Substitutions in a nanobody modeled against a DUF2442 domain protein

The target is a DUF2442 domain-containing protein from Chloroflexota.

Target sequence: MAIFIDPVAVEPRNGYRIWVRYEDGVEGELDLSHLAGEGVFKAWDDRAFFEGVHINEEGGCVSWGCPPGSDMELDVAPDTGYARLLGITRERISAMSDEDEFFAAVEQAQRARKLAVNA

Starting nanobody (VHH) binder, numbered sequentially along the chain: AVQLQASGGGFVQPGGSLRLSCAASGFDADGDSMNWFRQAPGKEREFVSEIRSYGGTTYYADSVKGRFTISRDNSKNTVYLQMNSLRAEDTATYYCAKIYSHFGGVIRLIYWGQGTQVTVSS

The predicted pose of the binder on its target:
């Protein structure tokens, strides 16, 4: 929870994809198809539920809320969602076991993006 | 299935203290953190405090920092919120939540518990 960049917009896309923009302008699509149909993510088989994705301003996150009849909420993890949009792959993130490694990679990617934008 | 039960709420005068407990029932795998949230009537639910599973790092909303202390009993599936110097604006239903990030993934799961009422009035 140390990045402190919040998402500000989200739109559902075809399949199991969502478009997200963060407050610093980082934006892009997250492809969630690798989770779809398994366990708790069977909730996304209901297309209306999936397309109900929204910004939860209280929590500073992208959220679907709770599936009907459930007390379990599904959210985009804010830090991980942001890292994915900076181009840090799912495979890289899953291989990290150290928070310091994760935050260093995010800082490096932010810095590289900032230099490219200013060029 | 994991069930979370918050307890320890009650009526207290301003400046008083209460200690909330959140007990998990059912056996589950490790989560990332345990959290406290609160909701006053007519308002949206707001973050109060978090304790991380790894390292035990704690976080607090600015409005409660210095007055509330979150702690965890490592020998039990129980988290506590010690609330001191209570104010009228702390009146709310308090909920505990267990947060679990899907392994290596971009999605996090939040399991919400039932709430306990805290009322601070003179």
């Amino acid at each position: 929870m140390a990045i402190f960049i919040d998402p500000v917009a989200v739109e559902p896309r075809n399949g199991y994809r969502i478009w997200v923009r963060y407050e610093d302008g980082v934006e892009g699509e997250l492809d969630l198809s690798h989770l779809a149909g398994e366990g708790v993510f069977k909730a996304w088989d209901d297309r209306a539920f999936f397309e109900g994705v929204h910004i939860n301003e209280e929590g500073g996150c992208v959220s679907w809320g709770c599936p009907p009849g459930s007390d379990m909420e599904l959210d985009v993890a804010p830090d991980t969602g942001y890292a994915r949009l900076l181009g840090i792959t799912r495979e890289r993130i899953s291989a990290m076991s150290d928070e310091d490694e994760f935050f260093a990679a995010v800082e490096q990617a932010q810095r590289a993006r900032k230099l490219a934008v200013n060029a | 299935a994991v069930q979370l039960q918050a307890s320890g709420g009650g009526f207290v005068q301003p400046g008083g203290s209460l200690r909330l407990s959140c007990a998990a029932s059912g056996f589950d795998a490790d989560g990332d953190s345990m959290n406290w949230f609160r909701q006053a009537p007519g308002k949206e639910r707001e973050f109060v405090s978090e304790i991380r599973s790894y390292g035990g790092t704690t976080y607090y909303a600015d409005s409660v920092k210095g007055r509330f202390t979150i702690s965890r009993d490592n020998s039990k599936n129980t988290v506590y919120l010690q609330m001191n110097s209570l104010r009228a604006e702390d009146t709310a239903t308090y909920y505990c939540a267990k947060i679990y990030s899907h392994f290596g993934g971009v999605i996090r799961l939040i399991y919400w518990g039932q709430g306990t009422q805290v009322t601070v009035s003179s």

All structures and binding outcomes here are computed predictions, not measurements.

Design 1. Changing binder Arg52 to His, Leu109 to Tyr and Tyr111 to Phe is predicted to be strongly unfavorable relative to the start. Originally, Arg52 in CDR2 forms a salt bridge with target Glu99, while in CDR3 Leu109 rests against target Val40, Met72 and Leu74, and Tyr111 against Met72. The variant has no reliable pose, and the three effects cannot be separated.

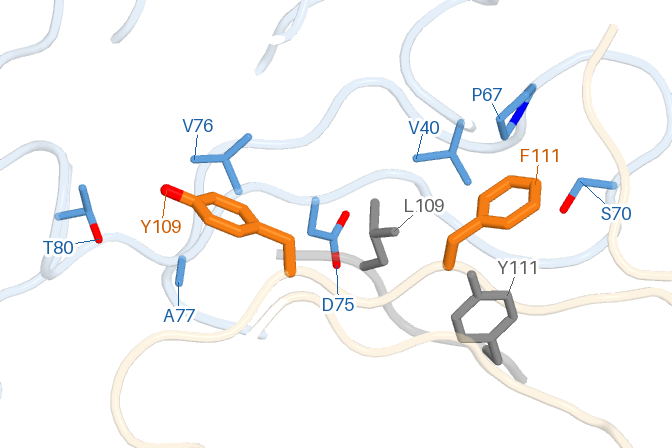
Leu109 to Tyr and Tyr111 to Phe, with old side chains gray, new ones orange and target residues, including Val40 and Asp75, blue. Throughout, dashed lines are the polar contacts of just the one model drawn; the text goes by what most predictions agree on, which may be fewer bonds.

Design 2. The binder changes are Phe103 to Asn, Val106 to Asp and Leu109 to Ile, and the predicted verdict is destabilizing for binding. In the starting CDR3, Phe103 only grazes target Ser94, whereas Val106 lies against target Thr80 and Arg84 and shares a backbone hydrogen bond with Ala77. Partly burying a charge at 106 may be costly, but the new placement is too uncertain to tell.

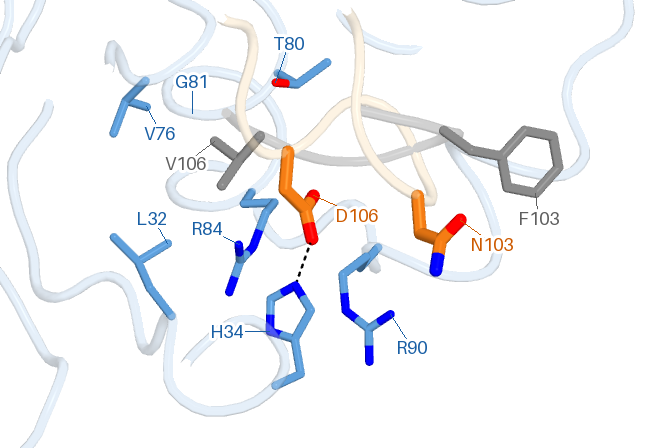
Val106 to Asp and Phe103 to Asn, with target Leu32, Thr80 and Arg84.

Design 3. Binder His102 to Asn, Val106 to Leu and Leu109 to Ser are together expected to weaken the complex greatly. His102 in CDR3 originally contacts target Leu35 and Phe41. Smaller polar residues at 102 and 109 plausibly give up hydrophobic packing, although no dependable structure shows this.

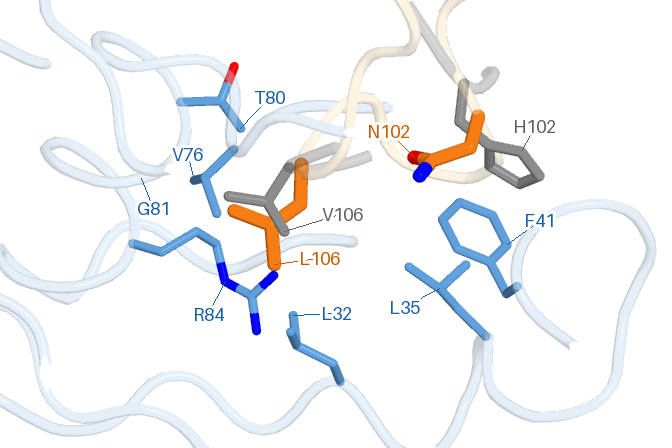
Val106 to Leu and His102 to Asn, with target Leu35, Phe41 and Thr80.

Design 4. Per the model, binder Arg52 to Lys probably impairs recognition of the target severely. The charge is conserved, yet the nanobody can no longer be placed with confidence. Arginine's longer reach and broader hydrogen-bonding group may matter for the salt bridge to target Glu99.

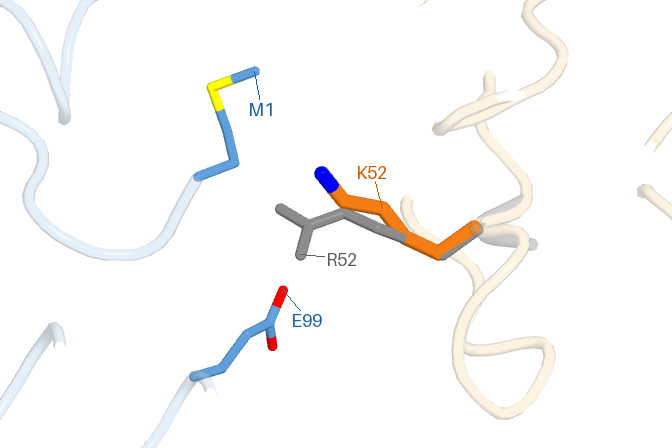
Arg52 to Lys, laid onto the earlier pose, with target Met1 and Glu99.

Design 5. Binder Arg52 to Ser, Phe103 to Asn and Val106 to Ala are computed to be highly unfavorable, so the start remains the best design so far. Serine cannot form the salt bridge to target Glu99, and alanine offers less surface to target Thr80 and Arg84. Either loss could contribute, but the bound arrangement is unresolved.

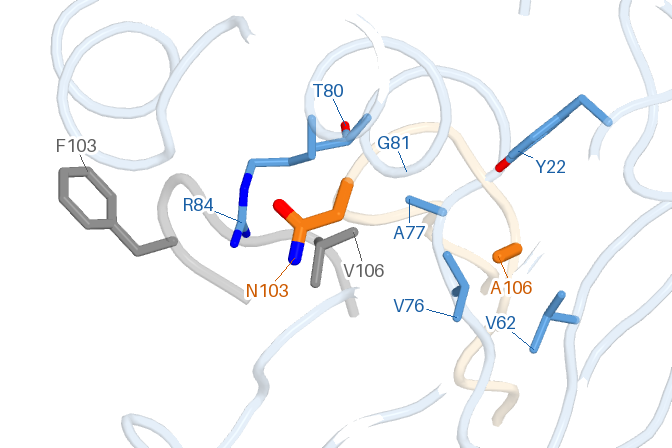
Val106 to Ala and Phe103 to Asn, laid onto the earlier pose, with target Ala77, Thr80 and Arg84.

Design 6. For binder Gly104 to His, the predicted verdict is roughly neutral for binding. Glycine at this CDR3 position skims target Arg90, Ile93 and Ser94, and histidine only brushes the latter two. The added ring apparently finds little to hold, and the starting design is retained.

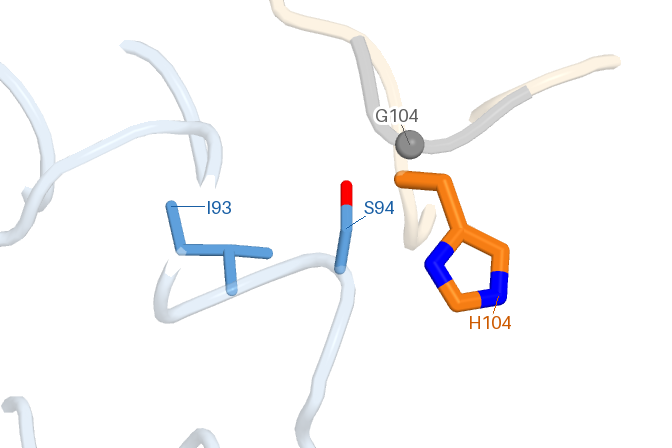
Gly104 to His, with target Ile93 and Ser94.

Design 7. Binder Gly105 to Gln and Val106 to Leu are expected to strengthen the complex. Gln105 makes a backbone hydrogen bond to target Thr80, which glycine scarcely reached. Leu106 keeps the contacts with target Ala77 and Thr80 and exchanges Arg84 for Leu32, which binder Ile107 releases. The longer aliphatic chain may suit this nonpolar neighbor, although neither substitution is isolated. Both are carried forward.

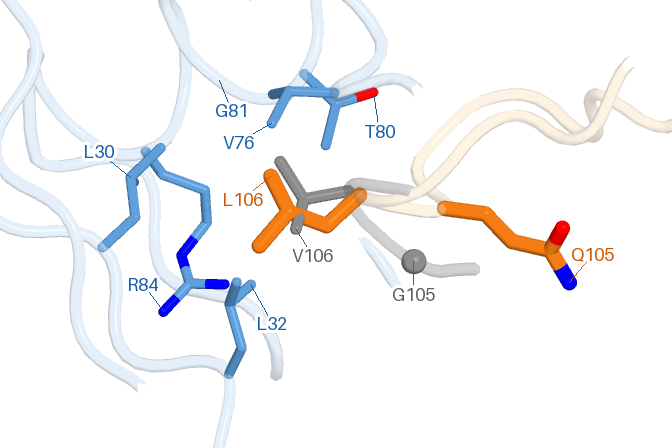
Val106 to Leu and Gly105 to Gln, with target Leu30, Leu32 and Thr80.

Design 8. Per the model, binder Phe103 to Tyr, Gly104 to His and Leu109 to Arg probably impair recognition relative to design 7. There, Phe103 lies against target Met96, Asp98, Glu99 and Phe102. Tyr103 adds hydrogen bonds to target Thr80, Met96 and Asp98, and His104 meets Ile93, but binder Gln105 loses its Thr80 bond. Arg109 keeps target Val40 and trades Leu74 for Met72. A charge in that hydrophobic patch may outweigh the gains.

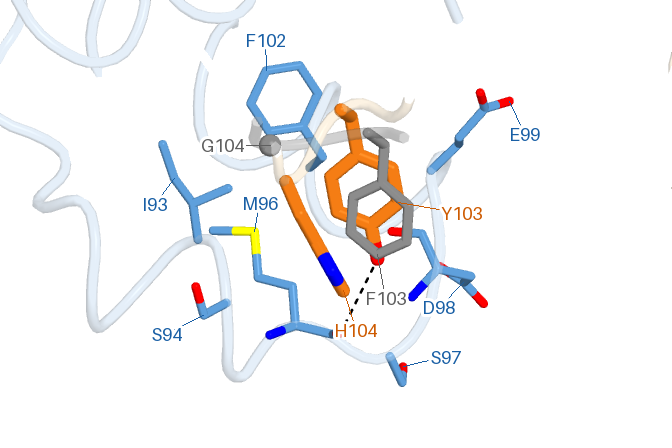
Phe103 to Tyr and Gly104 to His, with target Ile93, Met96, Asp98 and Phe102.

Design 9. Binder Gln105 to Ser with Ile110 to Thr is predicted to be unfavorable. Both CDR3 positions keep their backbone hydrogen bonds, to target Thr80 and Glu73 respectively. However, the smaller threonine no longer packs against Glu73, and binder Ile107 loses target Trp64. Preserving backbone bonds therefore seems insufficient when side-chain packing thins.

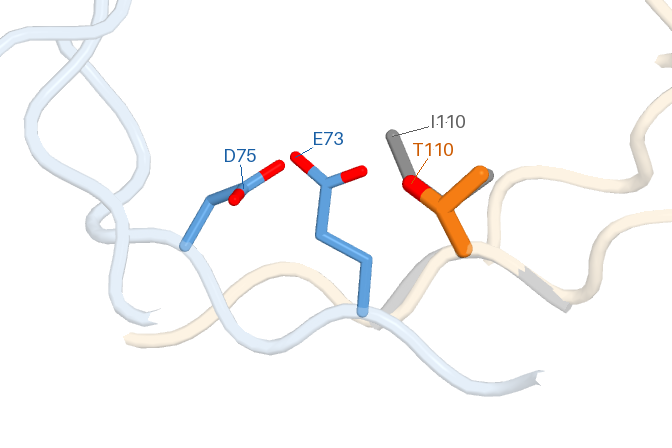
Ile110 to Thr, with target Glu73 and Asp75.

Design 10. The change is binder Leu106 to Gln, and the computed verdict is strongly destabilizing for binding. Leucine sits against target Leu32 and Thr80, whereas the glutamine variant yields no trustworthy pose. A polar amide is probably a poor partner for Leu32.

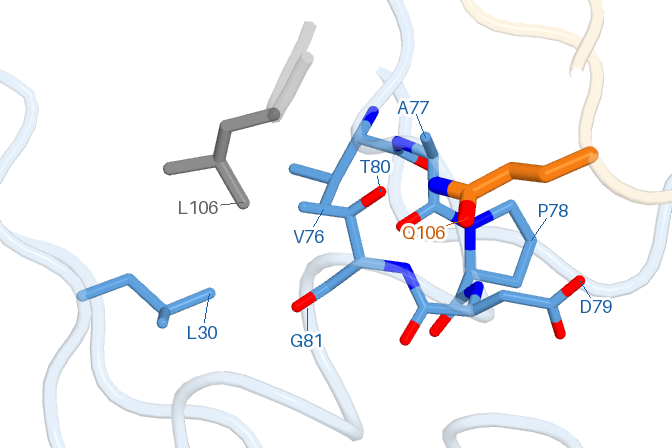
Leu106 to Gln, laid onto the earlier pose, with target Leu30, Ala77 and Thr80.

Design 11. Binder Leu106 to Tyr and Tyr111 to Asn are expected to weaken the complex markedly. A bulky phenol may fit poorly beside target Leu32 and Thr80, while asparagine lacks the ring that covered target Met72. Both explanations are tentative because the new contacts cannot be assigned.

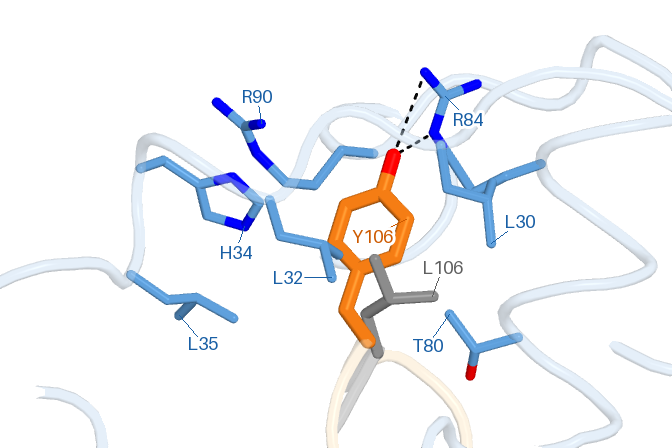
Leu106 to Tyr, with target Leu30, Leu32 and Thr80.

Design 12. Per the model, binder Arg52 to Lys, Phe103 to Leu and Ile107 to Val probably impair recognition severely. In the best design so far, Arg52 hardly reaches target Glu99, while Ile107 in CDR3 nestles among target Leu35, Phe41, Trp44, Trp64, Asp75 and Val76. Valine may underfill this largely hydrophobic pocket. However, the pose is uncertain, and Lys52 alone is already harmful in design 4.

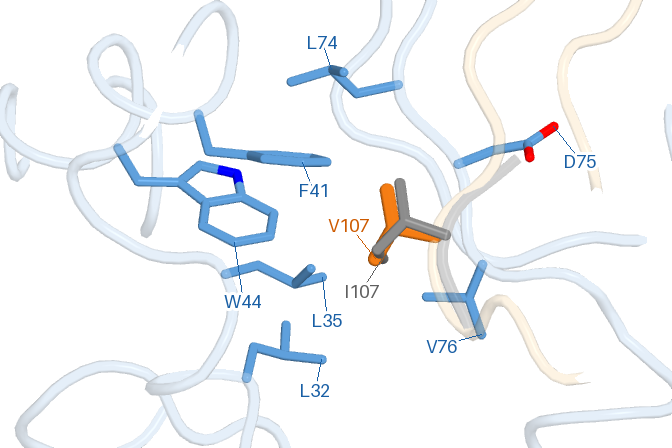
Ile107 to Val, with target Leu35, Phe41, Trp44 and Val76.

Design 13. Binder Leu106 to Phe is predicted to be strongly unfavorable. Phenylalanine retains target Leu32, Thr80 and the backbone bond to Ala77, and additionally reaches Leu30 and Arg84. These contacts do not explain the decline, though the rigid ring might strain the fit.

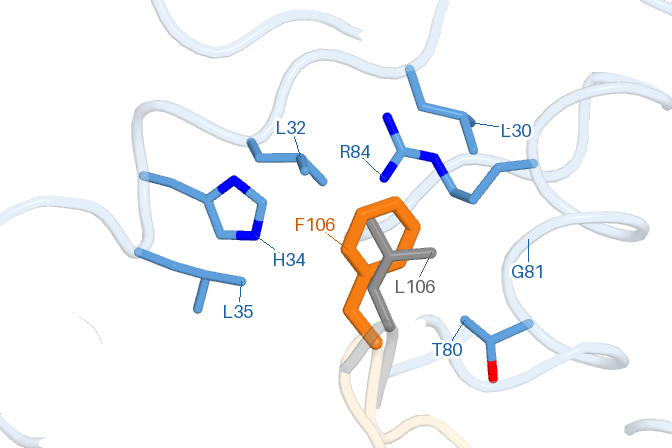
Leu106 to Phe, with target Leu30, Leu32, Thr80 and Arg84.

Design 14. For binder Gly104 to His, now made in design 7, the predicted verdict is stabilizing for binding. Where glycine made only glancing contacts, histidine packs against target Ile93 and Ser94 and hydrogen-bonds to the backbone of Ile93 and Met96. The bond to target Thr80 passes from binder Gln105 to Phe103. The contrast with design 6 suggests that the substitutions at 105 and 106 position the loop so that histidine can engage. This becomes the best design so far.

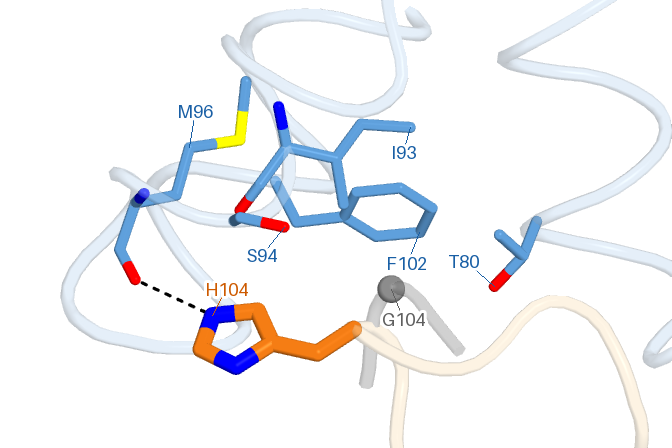
Gly104 to His, with target Ile93, Ser94 and Met96.

Design 15. Binder Ile107 to Trp is expected to weaken the complex. Tryptophan keeps target Leu35 and Phe41 but loses Trp44, Trp64, Asp75 and Val76, suggesting that the indole is too large to seat in the pocket. Renewed contacts from binder Gln105 to target Thr80 and from binder Leu109 to target Leu74 do not compensate.

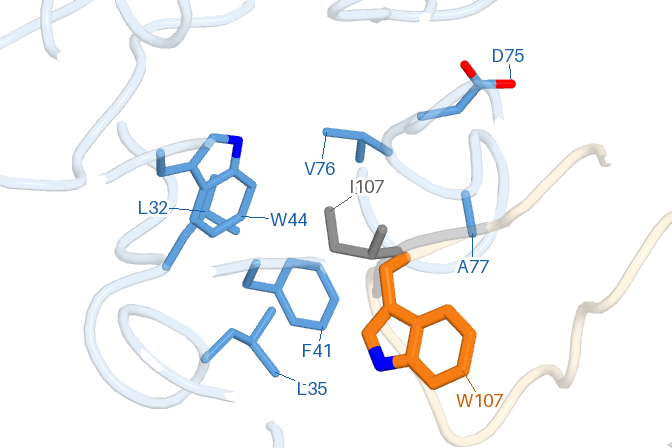
Ile107 to Trp, with target Leu35, Phe41 and Trp44.

Design 16. Per the model, binder Leu109 to Met, Ile110 to Arg and Tyr111 to Asp probably impair recognition greatly. In design 14 these positions meet target Val40, Glu73 and Met72 respectively, with Ile110 also paired to the Glu73 backbone. Two new charges may disturb packing along this target strand, but no reliable arrangement emerges.

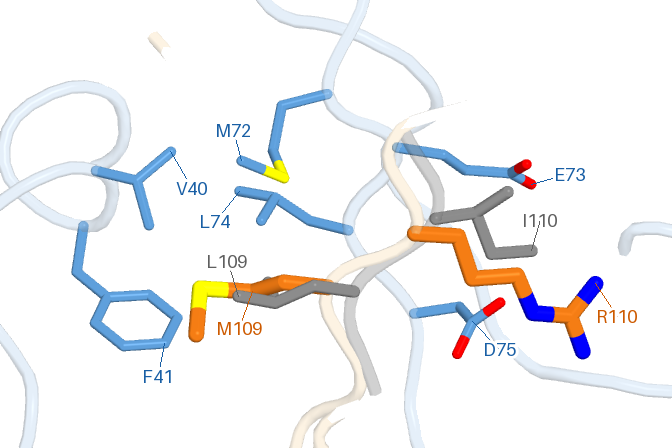
Ile110 to Arg and Leu109 to Met, with target Val40, Met72 and Glu73.

Design 17. Binder Ala29 to Ser, Thr57 to Ser and His104 to Arg are together predicted to be favorable. Arg104 still lies against target Ile93 and Ser94, now hydrogen-bonding to the backbone of Ser94 and Met96, and binder Phe103 gains contact with Ile93. Positions 29 in CDR1 and 57 in CDR2 make no persistent target contact before or after. Arginine, a good donor to backbone carbonyls, is a plausible contributor but is not tested alone. All three substitutions are kept.

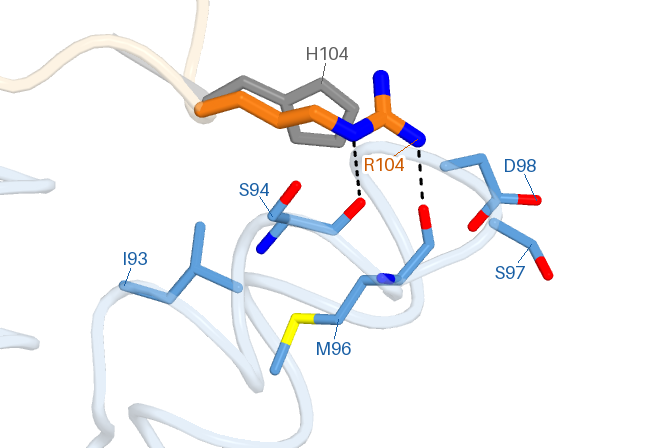
His104 to Arg, with target Ile93, Ser94 and Met96.

Design 18. The binder changes are Arg104 to Tyr and Ile107 to Leu, and the modeled verdict is strongly destabilizing for binding. Tyrosine stays against target Ile93 and Ser94 but lacks arginine's hydrogen bonds, while leucine occupies the pocket without touching target Asp75. Binder Phe103 also loses target Ile93. These losses may outweigh gains elsewhere, including a restored salt bridge from binder Arg52 to target Glu99.

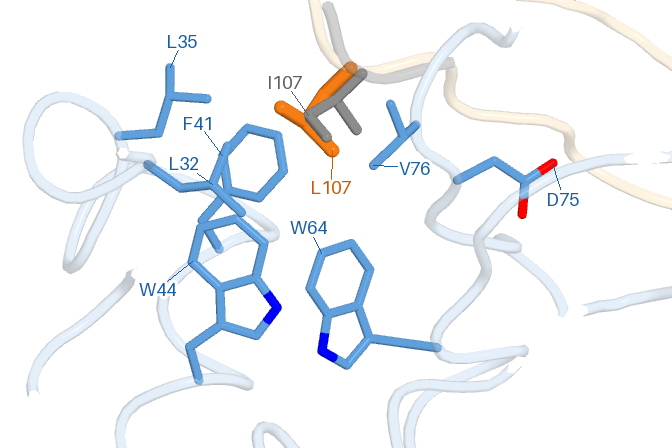
Ile107 to Leu, with target Phe41, Trp44, Trp64 and Asp75.

The best overall is design 17, which has a confidently modeled interface and is predicted to bind far better than the start. It carries Ala29 to Ser, Thr57 to Ser, Gly104 to Arg, Gly105 to Gln and Val106 to Leu.

Final sequence: AVQLQASGGGFVQPGGSLRLSCAASGFDSDGDSMNWFRQAPGKEREFVSEIRSYGGSTYYADSVKGRFTISRDNSKNTVYLQMNSLRAEDTATYYCAKIYSHFRQLIRLIYWGQGTQVTVSS

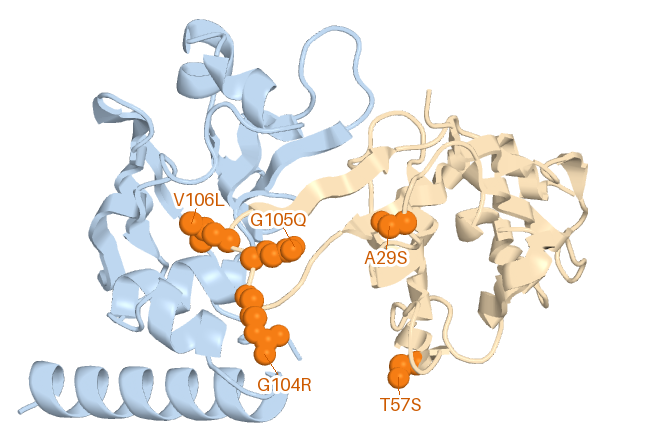
The final complex, with the target pale blue, the binder pale orange and side chains that differ from the start as orange spheres.

The predictions favor a binder whose CDR3 and adjoining framework run along a target strand, with the backbones of binder residues 106, 108, 110 and 112 paired to target Ala77, Asp75, Glu73 and Asp71. Medium-sized aliphatic side chains support this pairing: Leu106 against target Leu30, Leu32 and Thr80, Ile107 in the aromatic-rich pocket, Leu109 against Val40 and Leu74, and Ile110 against Glu73. Binder Arg108, never varied, forms a salt bridge with target Asp75, and Tyr111 covers target Met72. Nearby, the favored binder has Phe103 for packing and, once Gln105 and Leu106 are present, histidine or arginine at 104 to hydrogen-bond to the target backbone.

The predictions disfavor glutamine or phenylalanine at binder position 106, tryptophan at 107 and lysine at 52. Less directly, the combined substitutions argue against making positions 109 to 111 more polar or charged.